The target is an SCP2 domain-containing protein from Archaea, and the binder is a 78-residue minibinder.

Target sequence: MKSYEILKGYVEKINKDENLKKETKGMKVFQFKNDLGESYYLQFKDDGSAELIMGEHASPTVVLTAKEEDLAAIIDGSMDGTKAFFMGKLKIKGDPFLAQKLVNVVKKLK

Starting binder sequence: NEEDVEYTEEELERLKRLRDRAGLGGGDLKAALRNIRERLPDEEDLERLTKNYPPDEAEKFREYARELMRIVREKRNQ

Predicted complex (target, then binder):
Amino acid sequence: MKSYEILKGYVEKINKDENLKKETKGMKVFQFKNDLGESYYLQFKDDGSAELIMGEHASPTVVLTAKEEDLAAIIDGSMDGTKAFFMGKLKIKGDPFLAQKLVNVVKKLK
Amino acid sequence: NEEDVEYTEEELERLKRLRDRAGLGGGDLKAALRNIRERLPDEEDLERLTKNYPPDEAEKFREYARELMRIVREKRNQ
């Protein structure tokens, strides 16, 4: 699961960066779903630290759905998420402000 | 499926031309329209989302996005 491995690396970097954790406070739960029947979610705790967990969350704040290869490309930044949305490659359900905040945090990790 | 809005062949052909001009080939037009239907962006959204694009790229992208928005808005008003 390429997208999961990329996110796992980002989680490690976020958890080591006290300034980033200040920005991730309140970001809540991002559910990811691919076309291979795989799902996992990125959960942000109150202190801004993050966990990446296999499966489906009961009440995710944002749900991001795409084919696995597109999902990996969006997450690693090689595919523009805005373009992916308007192309129909990325489905977003929930709070788009939180989705945008996640993109901004990921840009700082590169 | 049965909740999908019906679009004319002319609408889809126009969207395909604009999508292809914007360099966004390989997309799914009906999925894109469904995305827009679920959350209709406005002009401020388009400006914010494309502010870092090169000007010519931004213009082509906005033409495509506006056509998506126009079609969705028209179906809502009918």

All structures and effects described here are computer predictions, with no binding measurements behind them.

Problem: The starting design is the first parent, the design against which a variant is judged. How does it respond to the binder mutations p.Gly26Trp/p.Tyr64Trp?

Solution: Computed binding goes down. In the binder's fourth helix, Tyr64 packs against the target's Phe86 and hydrogen-bonds to its backbone. Tryptophan keeps the packing and reaches target Met87, but loses the bond, while Trp26 finds no stable partner. Binder Asp28 trades its backbone hydrogen bond to Met87 for a salt bridge with target Lys89. The lost backbone bonds may outweigh the new contacts.

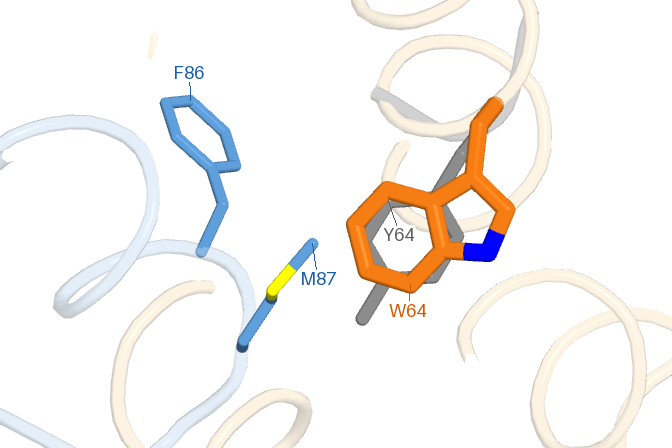
Binder p.Tyr64Trp beside target Phe86 and Met87, with the old side chain in gray, the new one in orange and target residues in blue. Only one of the repeated predictions is pictured each time, with dashes for its possible hydrogen bonds; the discussion ignores those that don't recur across predictions.

Problem: What happens when the starting design receives p.Asn35Arg/p.Tyr53Met?

Solution: The pair is predicted to be strongly deleterious. Asn35, in the binder's second helix, hydrogen-bonds to the backbone of target Phe85 and Leu90. Arginine gives up those bonds and lies against Phe85 and Lys91, bringing like charges together. Met53 retains the loop tyrosine's packing on target Lys83 but loses its hydrogen bond to Asp80. This round alone cannot divide the blame.

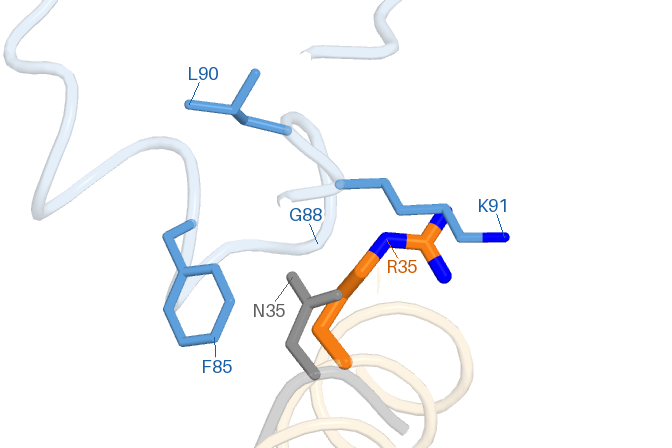
Binder p.Asn35Arg with target Phe85, Gly88, Leu90 and Lys91.

Problem: Is p.Leu46Lys/p.Phe61Tyr likely to help or hinder?

Solution: Computed binding falls sharply. Binder Leu46, in the third helix, and Phe61, in the fourth, both cover target Phe86. Lys46 makes no lasting contact, and Tyr61 hydrogen-bonds to target Lys83 but leaves Thr82 and Phe86. A new polar bond seems poor compensation for uncovering an aromatic ring.

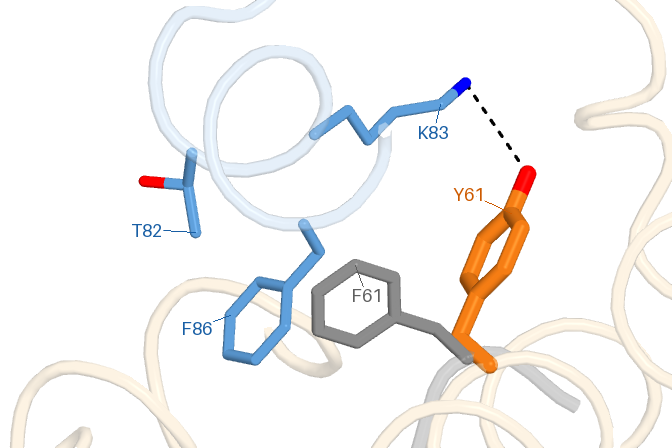
Binder p.Phe61Tyr with target Thr82, Lys83 and Phe86.

Problem: Two adjacent alanines sit in the binder's second helix. What follows from p.Ala31Leu/p.Ala32Pro?

Solution: These mutations are expected to reduce affinity greatly. Ala31 rests on target Gly88 and Ala32 on Met87, whereas Leu31 has no steady contact and Pro32 only grazes Gly88. Binder Asp28 and Asn35 lose their backbone bonds to target Met87 and Phe85, although binder Leu68 and Met69 now reach Phe86. Extra bulk, or proline's tendency to distort helices, may shift this closely fitted segment.

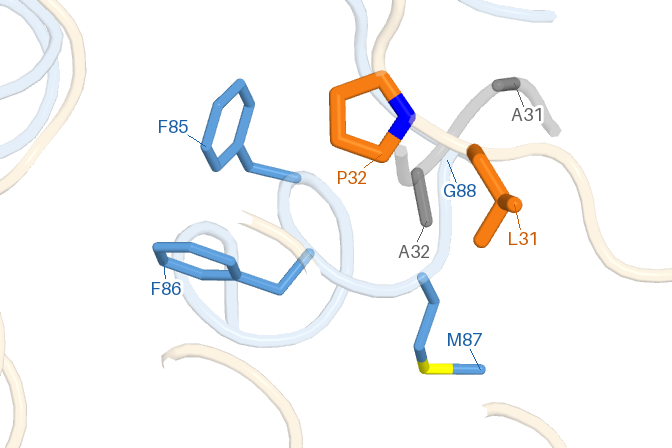
Binder p.Ala31Leu/p.Ala32Pro with target Phe85, Phe86, Met87 and Gly88.

Problem: How does p.Ala32Thr/p.Asn35Arg, in the same helix, compare with the parent?

Solution: Computed binding decreases. Thr32 hydrogen-bonds to the target backbone from Phe86 to Gly88 and packs on Phe86, but binder Tyr64 loses its hold on that residue, perhaps through competition. Arg35 again forfeits the asparagine's bonds to target Phe85 and Leu90, which makes it a suspect common to this round and the second.

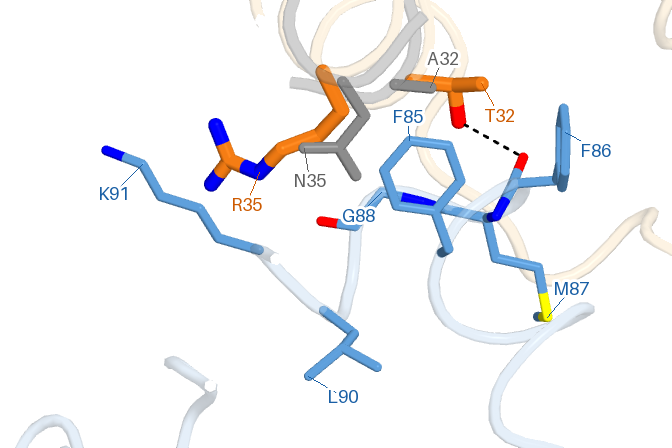
Binder p.Ala32Thr/p.Asn35Arg with target Phe85 to Gly88, Leu90 and Lys91.

Problem: What does p.Gly27Ala/p.Asp45Met do to the starting design?

Solution: It is expected to enhance affinity, and this variant becomes the parent. In a binder loop, Gly27 only brushes target Met87 and Lys89, while alanine's methyl group settles on Met87. In the third helix, Asp45 has no stable contact, while methionine reaches target Pro96 and Phe97. Both mutations add nonpolar packing, so either or both could account for the gain.

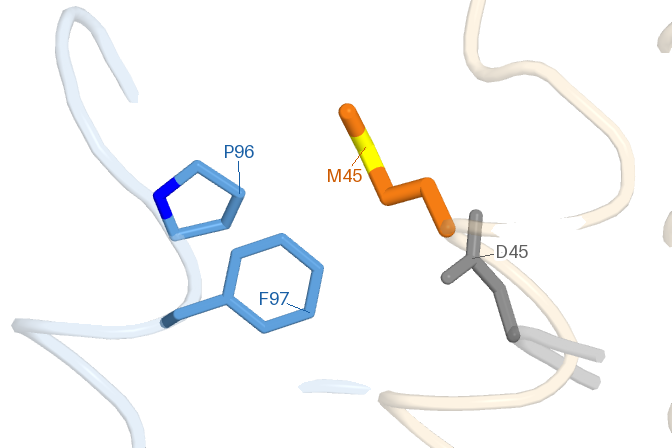
Binder p.Asp45Met with target Pro96 and Phe97.

Problem: With Ala27 and Met45 in place, what is the effect of p.Ala32Val/p.Arg48Lys?

Solution: The prediction is deleterious. Lys48, in the binder's third helix, packs on target Phe97 as the arginine does. Val32 moves from target Met87 to Phe86, while binder Asn35 loses its bond to Phe85, and binder Leu46 and Leu49 leave Phe86 and Phe97, respectively. Along with the proline and threonine results, this suggests little spare room at position 32.

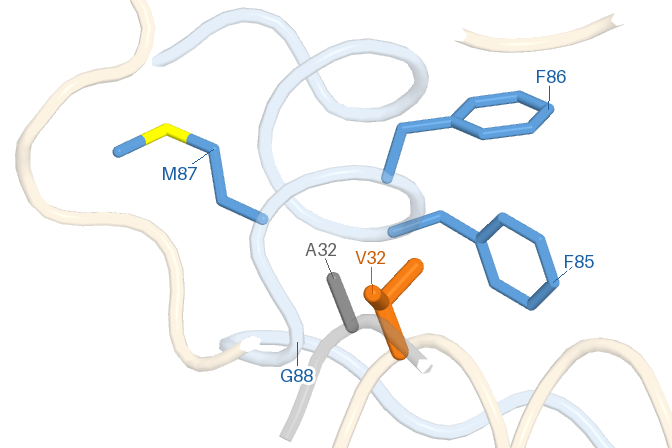
Binder p.Ala32Val with target Phe85, Phe86, Met87 and Gly88.

Problem: Where does p.Ala31His/p.Phe61Asn leave the design?

Solution: Computed binding drops steeply, and the binder can no longer be placed with confidence, so its new contacts are unknown. In the parent, Ala31 fits against target Gly88 and Phe61 spans target Thr82, Lys83 and Phe86. Histidine may crowd the first site, and the small, polar asparagine may leave the second underfilled.

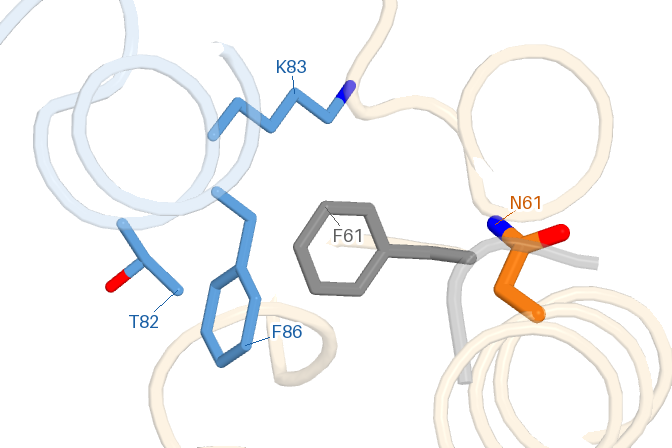
Binder p.Phe61Asn, laid onto the parent's pose, with target Thr82, Lys83 and Phe86.

Problem: The mutations p.Ile36Leu/p.Ala65Leu keep both positions hydrophobic. How do they fare?

Solution: They are expected to reduce affinity. Ile36, in the binder's second helix, touches target Phe85 and Phe86, but leucine touches only Phe86. Leu65, in the fourth helix, meets the same ring that alanine already reaches. Binder Leu49 gains contact with Phe86 as Leu46 loses it, Met45 leaves target Pro96, and Glu38 loses a salt bridge to target Lys91. Shape seems to matter here as well as hydrophobicity.

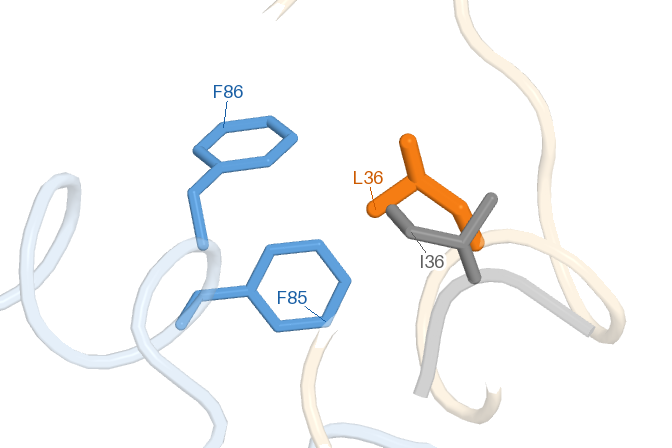
Binder p.Ile36Leu with target Phe85 and Phe86.

Problem: Which way does p.Leu24Phe/p.Arg48Met move the prediction?

Solution: Computed binding goes down. Phe24, in a binder loop, keeps the leucine's contacts with target Lys83 and Met87. Met48, however, does not maintain the arginine's packing on target Phe97. Binder Met45 and Leu49 also leave that ring, and Leu46 leaves Phe86. A loosened third helix is a plausible cause, though neither mutation is tested alone.

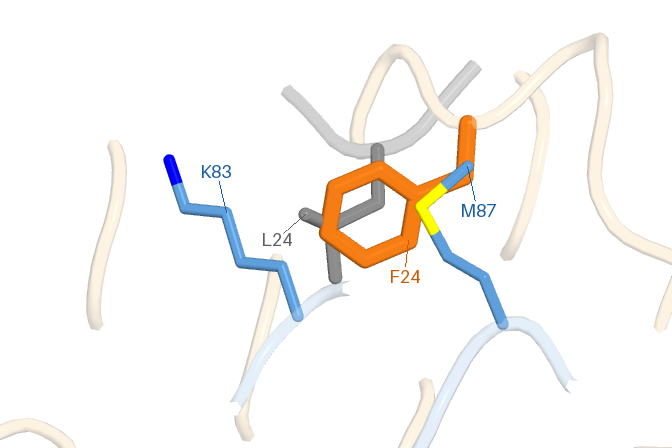
Binder p.Leu24Phe with target Lys83 and Met87.

Problem: What comes of p.Arg39Ala/p.Pro41Met, in the binder's second helix and the following loop?

Solution: The pair is predicted to be beneficial and is carried forward in a new parent. Arg39 hydrogen-bonds to the backbone of target Gly94, and alanine exchanges that bond for packing on Phe85. Pro41 touches target Phe86, whereas the longer, flexible methionine touches both Phe85 and Phe86. Better coverage of these rings apparently outweighs the lost bond and the lost packing of binder Met45 on target Pro96 and binder Leu49 on target Thr82.

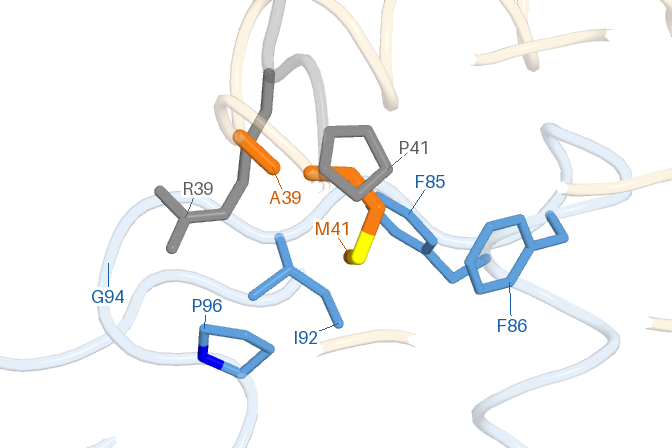
Binder p.Arg39Ala/p.Pro41Met with target Phe85, Phe86, Ile92, Gly94 and Pro96.

Problem: How does this parent respond to p.Leu24Glu/p.Asn35Leu?

Solution: A large reduction in affinity is expected, and no reliable binding arrangement emerges. The parent's Leu24 lies against target Lys83 and Met87, a contact that charged glutamate may not reproduce. Leucine at 35 resembles asparagine in size, but its side chain cannot hydrogen-bond to the backbone of target Phe85 and Leu90. Either change could be responsible.

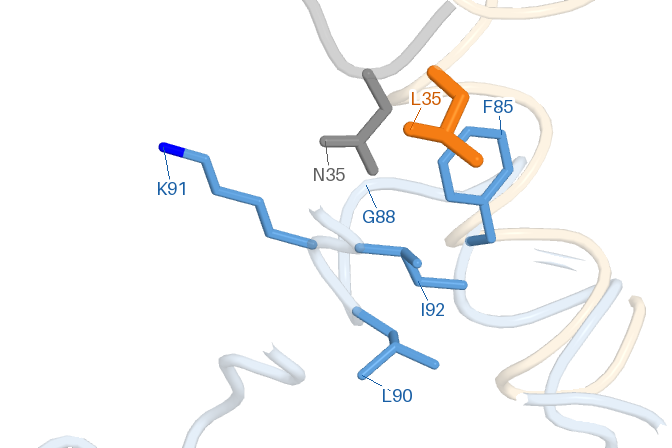
Binder p.Asn35Leu, laid onto the parent's pose, with target Phe85, Gly88, Leu90, Lys91 and Ile92.

Problem: What is the outcome of p.Gly26Asp/p.Asp56Glu?

Solution: The pair is predicted to be neutral, so the parent stays. Binder Gly26 scarcely meets the target, while aspartate forms a salt bridge with target Lys89. Position 56, in the fourth helix, makes no stable contact with either side chain. The bridge may add little because water competes for charges at an interface's edge.

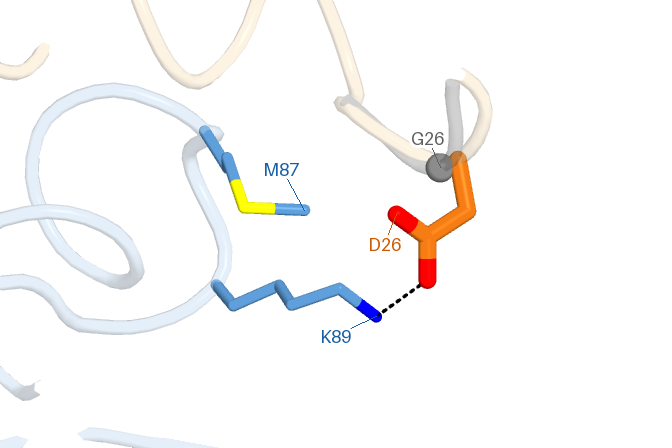
Binder p.Gly26Asp with target Met87 and Lys89.

Problem: What if the parent takes p.Arg48Ser/p.Glu57Leu?

Solution: Computed binding declines. Ser48 still touches target Phe97, though it has less surface to offer than arginine. Leu57, in the fourth helix, cannot form the glutamate's salt bridge with target Lys83 and hardly reaches it. Binder Leu49 also loses a backbone hydrogen bond to target Gln100. Any of these changes may contribute.

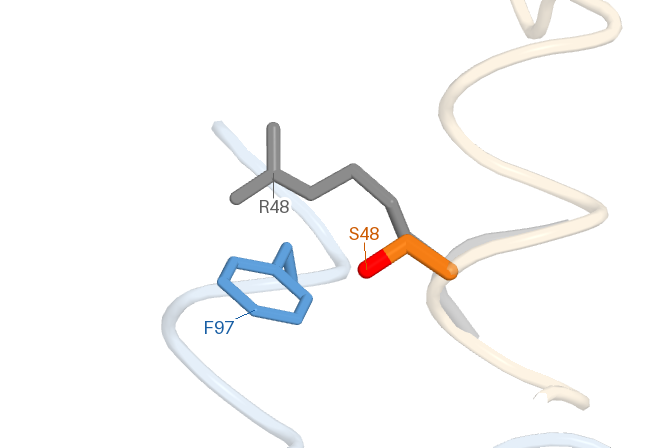
Binder p.Arg48Ser with target Phe97.

Problem: How does p.Arg48Glu/p.Phe61Ile measure up?

Solution: This combination is predicted to be deleterious. Glu48 remains against target Phe97, but Ile61 keeps only Phe86, giving up target Thr82 and Lys83. Binder Ala32 leaves target Met87 and Leu49 leaves Phe97, despite new packing of binder Met45 on Pro96 and Tyr53 on Thr82. Isoleucine may lack the ring's reach, and glutamate cannot offer arginine's cation–aromatic attraction.

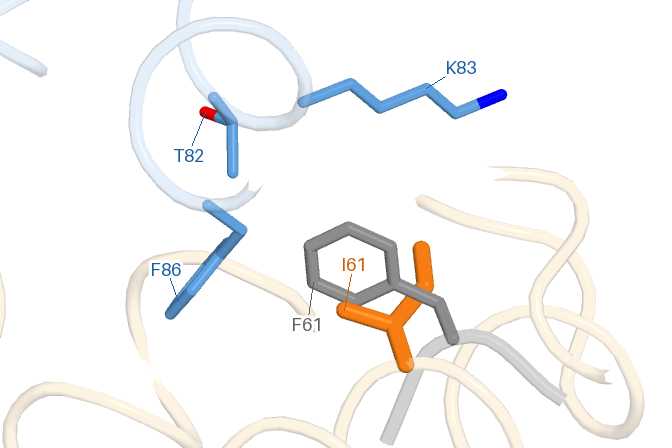
Binder p.Phe61Ile with target Thr82, Lys83 and Phe86.

Problem: What happens when p.Gly26Asp/p.Tyr53Met brings together two mutations seen earlier?

Solution: Computed binding holds about steady, and the parent is retained. Asp26 again pairs with target Lys89, while Met53 keeps the packing on target Lys83 without tyrosine's hydrogen bond to Asp80. That bond may be dispensable, or the salt bridge may offset its loss. This points toward Arg35 as the main trouble in the second round, although the parent has since changed.

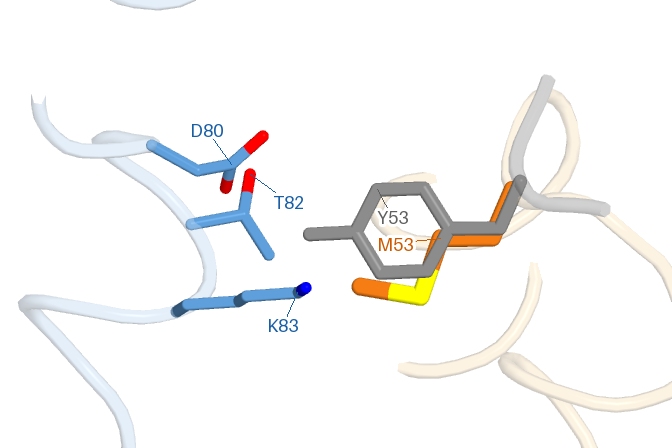
Binder p.Tyr53Met with target Asp80, Thr82 and Lys83.

The best design overall carries p.Gly27Ala/p.Arg39Ala/p.Pro41Met/p.Asp45Met. It is expected to bind better than the starting design, and its interface is predicted with confidence.

Final binder sequence: NEEDVEYTEEELERLKRLRDRAGLGGADLKAALRNIREALMDEEMLERLTKNYPPDEAEKFREYARELMRIVREKRNQ

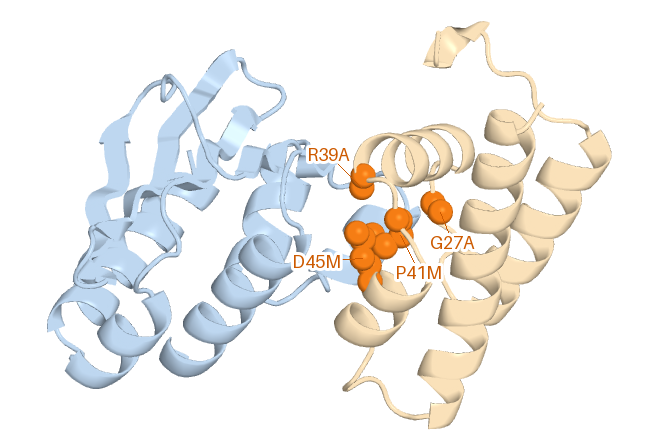
The final complex, with the target in pale blue, the binder in pale orange and the side chains that differ from the start as orange spheres.

Because the mutations come in pairs, lessons about single positions remain inferences. Above all, the predictions favor well-fitted nonpolar cover for the target's Phe85, Phe86 and Met87. Binder Ile36, Met41, Leu46, Phe61, Tyr64 and Ala65 surround Phe86, Ala39 and Met41 cover Phe85, and Leu24, Ala27 and Ala32 meet Met87. Target Phe97 offers a further patch, served by binder Met45, Arg48 and Leu49.

They also favor keeping the hydrogen bonds to the target's backbone from Asn35, Tyr64 and the main chain of Asp28, along with Glu57 opposite target Lys83. Binder positions 26, 53 and 56 appear more tolerant, accepting aspartate, methionine and glutamate, respectively. The changes to avoid are larger residues at 31 and 32, charges in place of Leu24 or Leu46, and the replacement of Asn35, Arg48 or Phe61, since every variant with one of these changes has lower computed binding than its parent.